# Redesigning a minibinder against a Lentzea SRPBCC domain-containing protein

Target sequence: MDRIERDVLINASRRRVWDALTSAVHGTGRGVTEKVEPESFLSWRRPGPLGPDPVPGNATLVEFTLTPADGGTLLQVVESGFTQLDLPPEEQERYAAGNVGGWGRELDELREHLEK

Starting binder, 89 residues: SEAQIERDKAELRELQRQFDARMRRLRASSDKAEHRRLIAELKSLVAQIEAVLRRLAAAGASGSDFDPGAIAPGSAILGIKFLERKYLQ

Predicted starting complex, target first:
């Protein structure tokens, strides 16, 4: 599995979602943002499970997309590059599967914060 | 409780910082005795991280501050096995 995705519909403006998202990403203190389209797209190259540095063999790419939806914002996250990790294929898939659940939890927490 | 969840999250952040520091030292070191010590410390840190993650999961809480790739139990253990092969062979 080289690509996973999750999304959440947030009852908040794209600006509020964008500000919270960028604050959360920068707050991790990990990885490097690579492409920024304010209020619509953010890509973030982040370290994998083998240490803090997003170097070959220990990096994935995360892409966030914000689109208007039903009076709010659809936030989609796509993570890719798991097959480039320096792990056996079975562990690459386990890591990817865990990140699917993890993104679900992180996106739900972000939505709850914004919809207070 | 919310207070316990926040304490566990703070512990997890500290454990992650400690893990990252050992990884950086491991990559910078050419001393085999130091490699053995660092890998032993990393294994201990992974076990502690797993324990915290289990407590957080039992409480229905996220394991990370917007970082779902924080060390997952199975992947971290197998990552250590690859490090042992690479540095301790």
């Amino acid at each position: 599995m080289d690509r996973i995705e999750r999304d959440v519909l947030i009852n908040a403006s794209r600006r509020r979602v964008w500000d919270a998202l960028t604050s959360a990403v920068h707050g991790t203190g990990r990885g490097v943002t690579e492409k920024v389209e304010p209020e619509s797209f953010l890509s973030w190259r982040r370290p994998g499970p083998l240490g803090p540095d997003p170097v070959p063999g220990n990096a994935t790419l995360v892409e966030f997309t914000l689109t208007p939806a039903d009076g709010g914002t659809l936030l989609q996250v796509v993570e890719s590059g798991f097959t480039q990790l320096d792990l056996p294929p079975e562990e690459q898939e386990r890591y990817a599967a865990g990140n699917v659940g993890g993104w679900g939890r992180e996106l739900d927490e972000l939505r709850e914060h914004l919809e207070k | 409780s919310e207070a316990q969840i926040e304490r566990d999250k703070a512990e997890l952040r500290e454990l992650q910082r400690q893990f990252d520091a050992r990884m950086r030292r491991l990559r910078a070191s050419s001393d085999k005795a130091e490699h053995r010590r660092l890998i032993a410390e990393l294994k201990s840190l992974v076990a502690q991280i797993e324990a915290v993650l289990r407590r957080l999961a039992a409480a229905g809480a996220s394991g990370s501050d917007f970082d779902p790739g924080a060390i997952a139990p199975g992947s971290a253990i197998l990552g250590i096995k690859f490090l042992e092969r690479k540095y301790l062979q």

The site on the target, an SRPBCC domain-containing protein from Lentzea, combined a hydrophobic patch (L21, A24, V25, F64, W103) with charged neighbours and a loop spanning P49 to D53. In the starting design, binder helix 1 lay along that loop through D20, M23, R24 and R27. A binder loop set F66 on the patch and D67 against target R30 and R46, while L78 in helix 3 met target E91.

All structures and binding outcomes here were computed predictions, and none was observed experimentally. Each trial changed the binder and was compared with the baseline, the best design up to that point.

## Trial 1

The changes were F to T at position 19 and F to H at position 66. F19, in helix 1, grazed target P49 and G51. F66 rested against target L21, A24, V25, F64, W103 and E106, and its backbone hydrogen-bonded to E106.

The variant underperformed the starting design in silico and could not be placed reliably. Polar histidine may have suited the hydrophobic patch poorly, though its effect was not separated from that of T19.

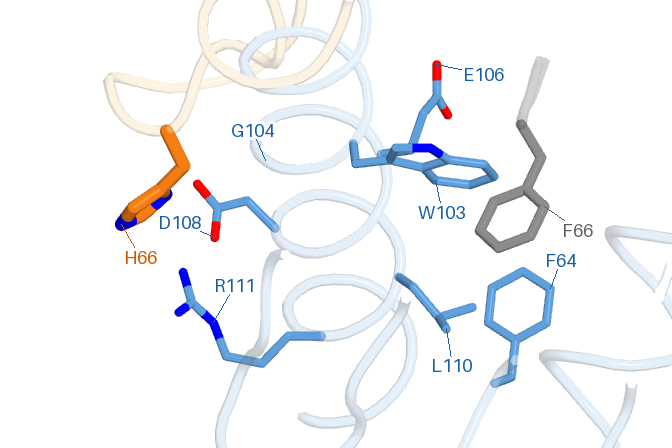
F to H at position 66, overlaid on the earlier pose, with the old side chain gray, the new one orange and target residues including F64, W103 and E106 blue. Only one of the repeated predictions is pictured each time, with dashes for its possible hydrogen bonds; only those that persist from model to model count as bonds in the text.

## Trial 2

D to M at position 20 was paired with F to L at position 66, on the hydrophobic patch. Binder D20 had formed a salt bridge with target R30 and touched P52.

By the model, this design was less likely to bind, and its pose was uncertain. Methionine cannot keep the salt bridge and leucine offers less surface than phenylalanine, so either could have contributed.

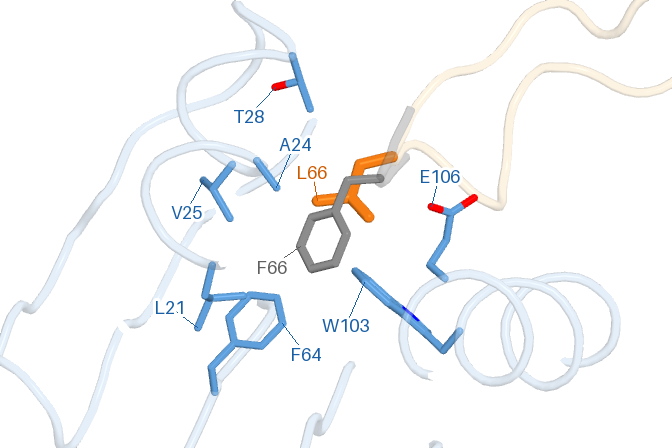
F to L at position 66, among target L21, A24, V25, F64 and W103.

## Trial 3

F to L at position 19 replaced the ring that brushed target P49 and G51.

Predicted binding was about the same, so the baseline stayed. L19 made no lasting contact, while binder P68 gained packing against target N99 and binder F82 against target L50. The ring at position 19 appeared dispensable.

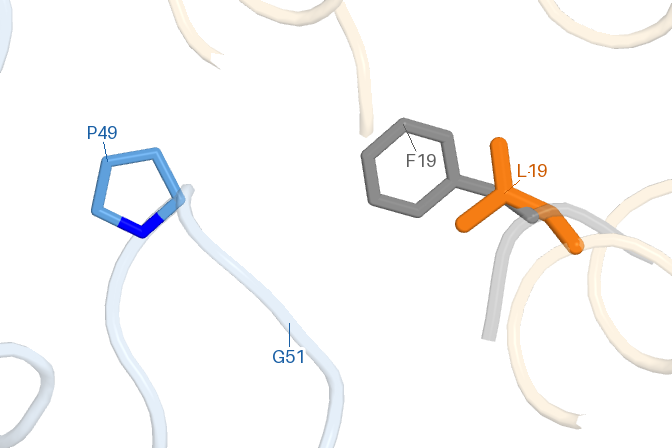
F to L at position 19, near target P49 and G51.

## Trial 4

A to H at position 70 altered a binder loop residue in slight contact with target R46.

The change was predicted to diminish binding. No dependable pose emerged to explain why, but the loop may have lacked room for an imidazole ring.

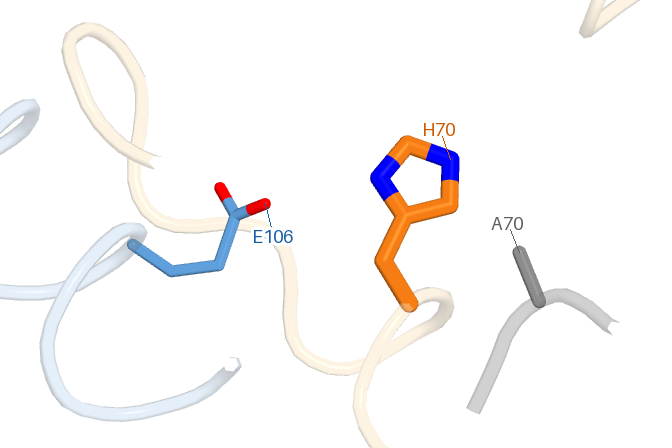
A to H at position 70, overlaid on the earlier pose, with target E106.

## Trial 5

The binder loop received S to V at position 62 and P to I at position 68. S62 had hydrogen-bonded to target E106, and P68 had lain against target G102 and W103.

In silico, the pair underperformed, leaving the binding geometry unresolved. Losing the serine hydroxyl, the backbone restraint of proline, or both could account for this.

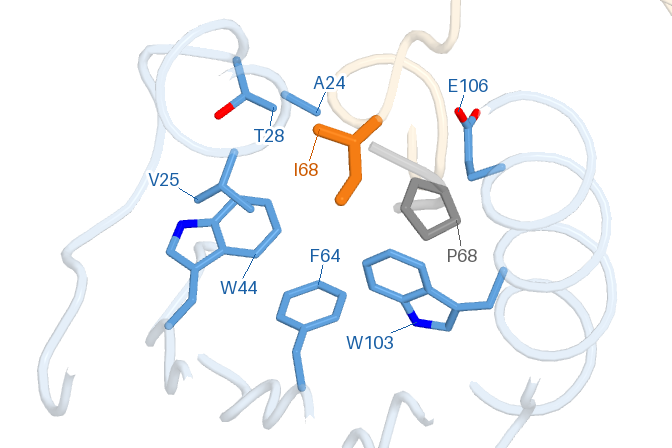
P to I at position 68, overlaid on the earlier pose, with target A24, V25, W44 and W103.

## Trial 6

Q to R at position 18 added a positive charge in helix 1, where glutamine had no persistent target contact.

The model found binding about equally likely, and the change was not kept. Arginine also found no steady partner, which probably explains its lack of effect.

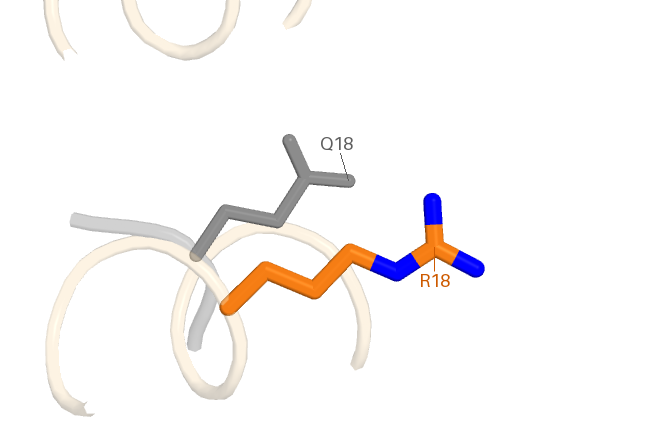
Q to R at position 18, with no target residue close enough to draw.

## Trial 7

M to L at position 23 accompanied F to K at position 66. M23, in helix 1, had leaned on target L50 and G51, while F66 covered the hydrophobic patch.

Together they were predicted to diminish binding, and no trustworthy pose resulted. Burying a lysine charge among nonpolar residues was a plausible cost, with the role of L23 unknown.

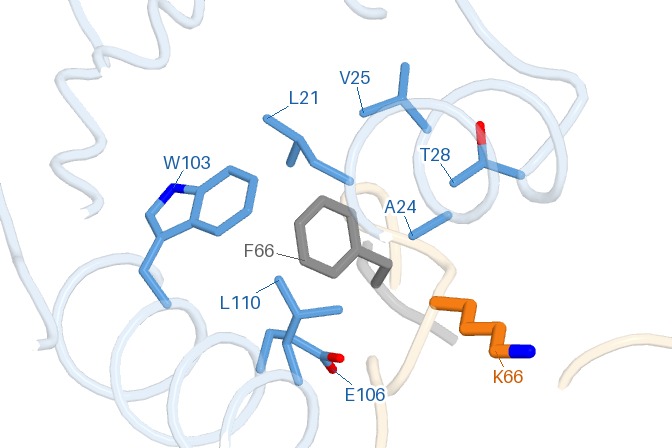
F to K at position 66, overlaid on the earlier pose, with target L21, A24, W103 and E106.

## Trial 8

L to F at position 78 enlarged the helix 3 side chain that touched target E91.

The variant roughly matched the baseline in silico and was not adopted. Another hydrophobic residue seemed tolerable here, although the pose was too uncertain to assign contacts.

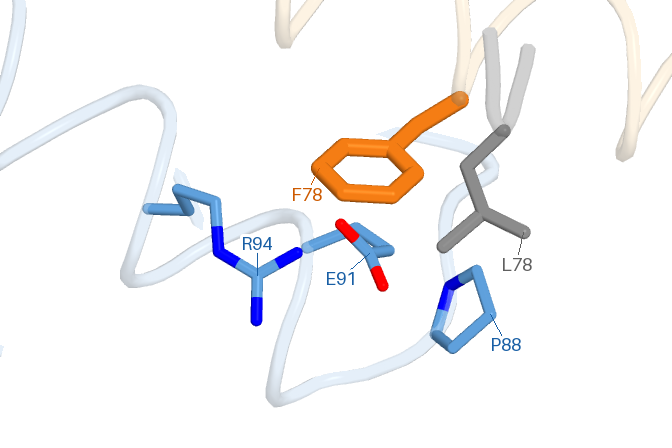
L to F at position 78, near target P88, E91 and R94.

## Trial 9

Adjacent loop residues changed, F to I at position 66 and D to E at position 67. F66 had occupied the patch, and D67 had formed salt bridges with target R30 and R46.

The result was less likely to bind, by the model, and lacked a clear placement. Branched isoleucine may have fitted worse than a flat ring, or the longer glutamate may have misplaced the charge.

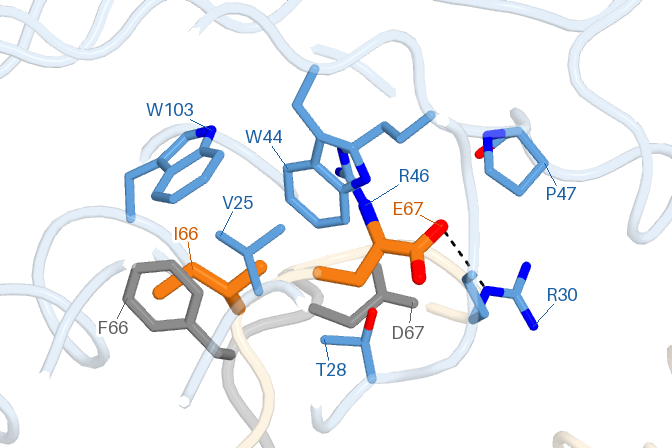
F to I at position 66 and D to E at position 67, with target V25, R30, R46 and W103.

## Trial 10

Q to W at position 16 came with F to D at position 82. Q16, in helix 1, had only skimmed target R30, as F82, in helix 3, had skimmed target D86 and P88.

This combination underperformed in silico, with no reliable pose. Aspartate might have been repelled by target D86, and tryptophan might have crowded R30.

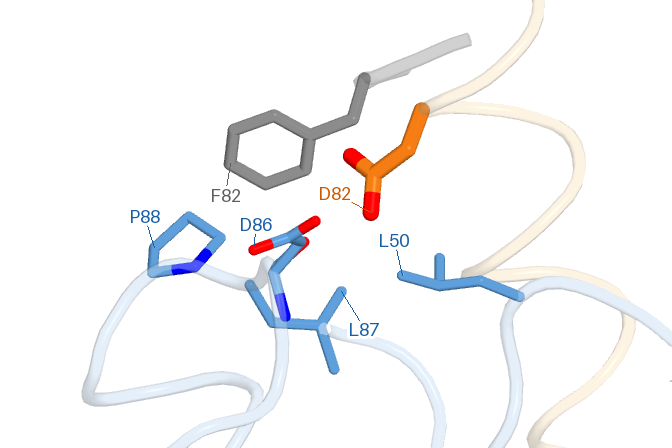
F to D at position 82, near target L50, D86, L87 and P88.

## Trial 11

The same lightly contacting residues changed again, Q to E at position 16 and F to W at position 82.

Binding was predicted to diminish, and the complex was poorly defined. Glutamate could in principle pair with target R30, but any such benefit was absent or outweighed, perhaps by the bulk of tryptophan.

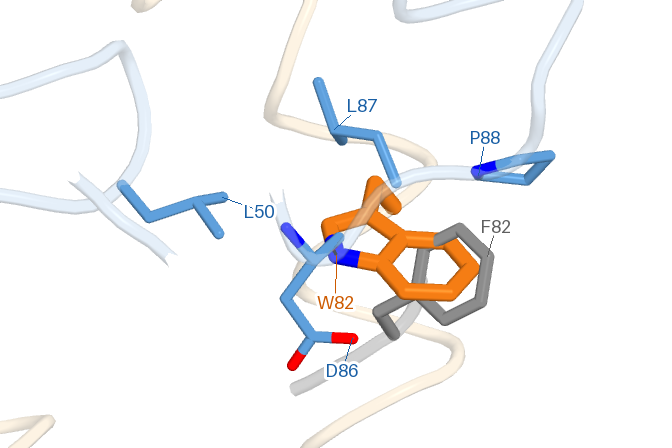
F to W at position 82, near target L50, D86, L87 and P88.

## Trial 12

F to L at position 66 was made alone, replacing the ring seated among target L21, V25, F64 and W103.

The design underperformed in silico and had no well-defined pose. This change was therefore harmful in the model even without its partner from trial 2. Hydrophobicity alone appeared insufficient, suggesting that the ring's size or shape mattered.

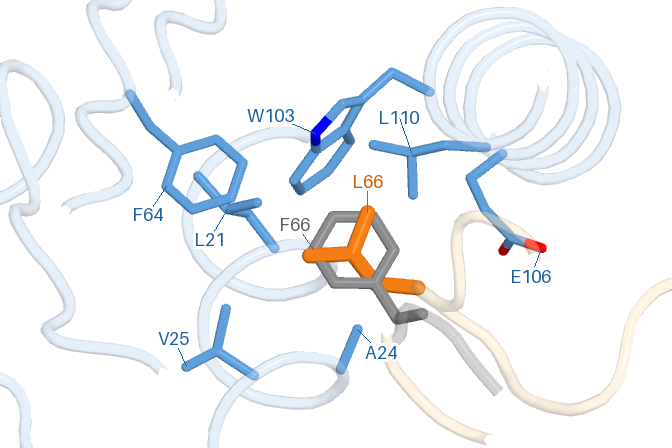
F to L at position 66, among target L21, V25, F64, W103 and L110.

## Trial 13

G to F at position 69 put a ring on a binder loop residue that lightly touched target R46, Y95 and N99.

The model rated the variant less likely to bind and could not settle its position. Glycine may have allowed a close approach or a backbone turn that phenylalanine could not.

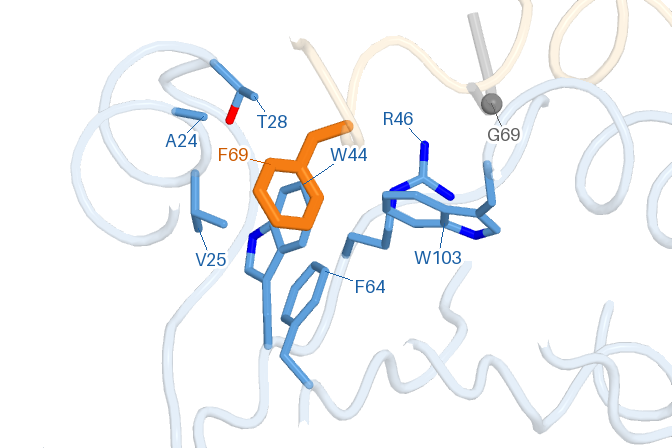
G to F at position 69, overlaid on the earlier pose, with target T28, W44, R46 and W103.

## Trial 14

Helix 1 received D to L at position 20 and R to I at position 27. D20 had paired with target R30. R27 had formed a salt bridge with target D53 and a hydrogen bond to the backbone of target L50.

The changes were predicted to diminish binding, and new contacts could not be assigned. Neither replacement can make those polar interactions, a likely cost that could not be divided between them.

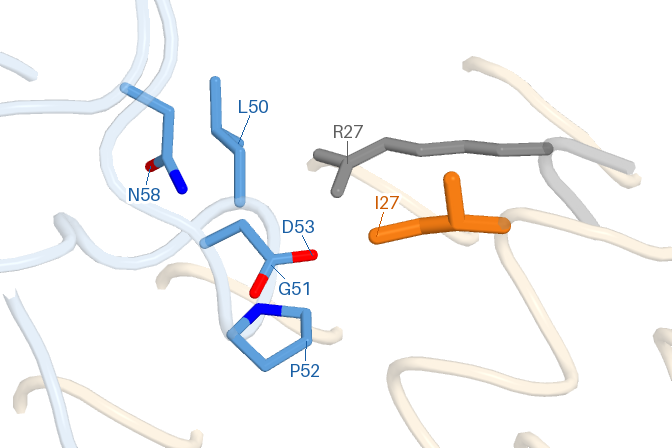
R to I at position 27, beside target L50, G51, P52 and D53.

## Trial 15

D to E at position 20 lengthened the partner of target R30, and F to M at position 66 put a flexible chain on the hydrophobic patch.

Against the baseline, this design underperformed in silico, with an uncertain pose. Charge and hydrophobicity were preserved, so side-chain geometry probably mattered at one or both positions.

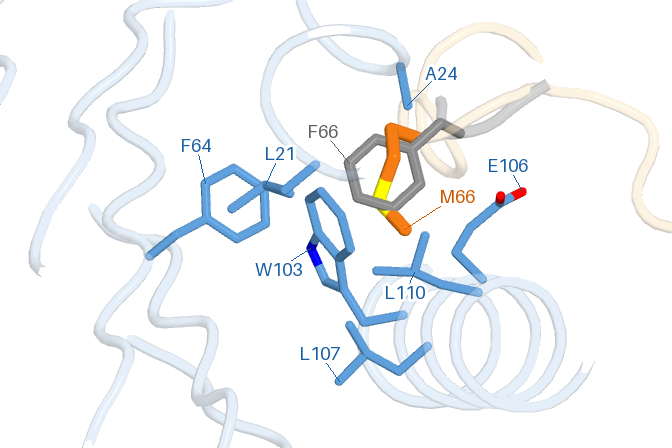
F to M at position 66, among target L21, A24, F64, W103 and L110.

## Trial 16

D to N at position 65 was combined with F to V at position 82. D65, in the binder loop, had marginal contact with target T28 and E106, as did F82 with target D86 and P88.

By the model, the variant was far more likely to bind, and it became the baseline. The pose shifted, with V82 nestling against target L50 and L87 and N65 grazing target E106 and E109. Binder F66 gained target L110 but left V25 and F64. The backbone of binder D67 hydrogen-bonded to target E106, binder P68 reached target A24, and binder R27 lost its salt bridge to target D53.

Compact valine may have let helix 3 settle against the leucines, while asparagine may have eased repulsion from the glutamates. Neither change was tested alone.

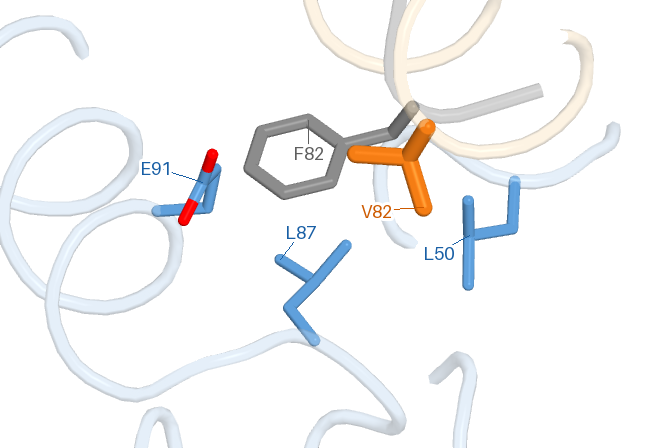
F to V at position 82, with the old binder overlaid on the new pose, beside target L50, L87 and E91.

## Trial 17

On the baseline carrying N65 and V82, A to E at position 57 altered a helix 2 residue with no stable target contact.

The change was predicted to boost binding and was carried forward. E57 made no steady contact either. In the binder loop, D67 and the backbone of G69 gained hydrogen bonds to target T28, I71 met target R30, and P68 lost its packing against T28. The effect may have been indirect, but the contacts did not show how E57 produced it.

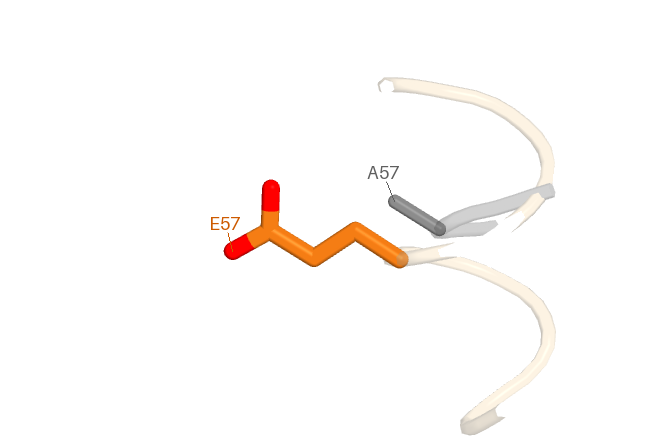
A to E at position 57, with no target residue close enough to draw.

## Trial 18

V to Y at position 82 replaced the side chain lying against target L50 and L87.

The variant underperformed by a wide margin in silico, so valine stayed. Y82 touched target L87 and P88 but no longer L50, and the pose moved. Binder D67 lost its hydrogen bond to target T28, and binder P68 lost its backbone hydrogen bond to target R46 and its packing against W103.

Binder E2 and K9 gained salt bridges to target K116 and E106, respectively, and binder Q16 met target R30, apparently without compensating. The large ring probably displaced helix 3 and disturbed the loop.

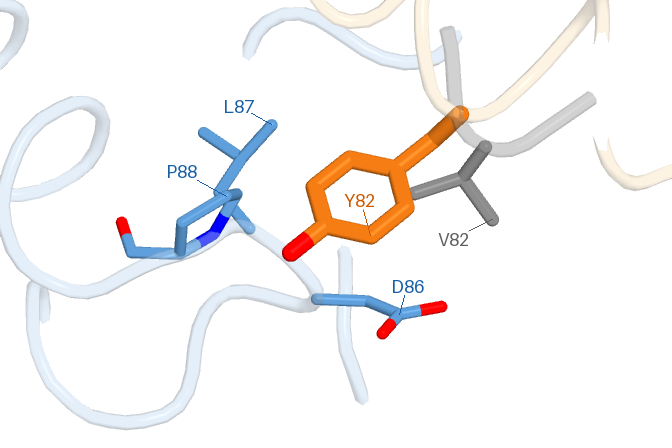
V to Y at position 82, with the old binder overlaid on the new pose, beside target D86, L87 and P88.

## The final design and what the predictions favor

The best design came from trial 17 and carried A to E at position 57, D to N at position 65 and F to V at position 82. It far outperformed the start in silico, and its interface was predicted with confidence.

Final sequence: SEAQIERDKAELRELQRQFDARMRRLRASSDKAEHRRLIAELKSLVAQIEAVLRRLEAAGASGSNFDPGAIAPGSAILGIKVLERKYLQ

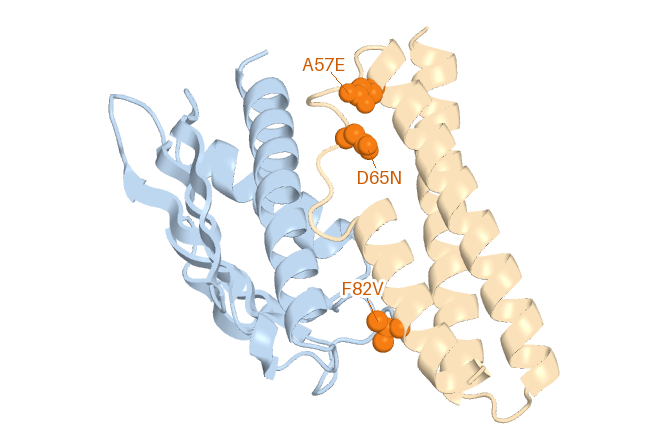
The final complex, with the target pale blue, the binder pale orange and the side chains that differ from the start as orange spheres.

The predictions favor phenylalanine at binder position 66, which finished against target L21, A24, E106 and L110. Every design replacing it fared worse, although only leucine was tested alone. They also favor keeping the adjoining loop. There, D67 and the G69 backbone hydrogen-bonded to target T28, P68 fitted against target A24, V25, W44 and W103, and I71 lay on target R30.

On helix 1, the modelled interface relied on acidic D20 opposite target R30, basic R24 opposite target D53, and both nonpolar M23 and hydrogen-bonding R27 at target L50, though none was changed alone. On helix 3, it used hydrophobic L78, V82 and L83 around target L50 and L87, with compact valine strongly preferred to tyrosine at position 82. Neutral N65 near the target's glutamates was favored in combination with V82, and E57 helped from outside the interface.

The predictions argue against removing the ring at binder position 66, adding bulk at 69 or 70, making both 20 and 27 nonpolar, or placing a large aromatic side chain at 82.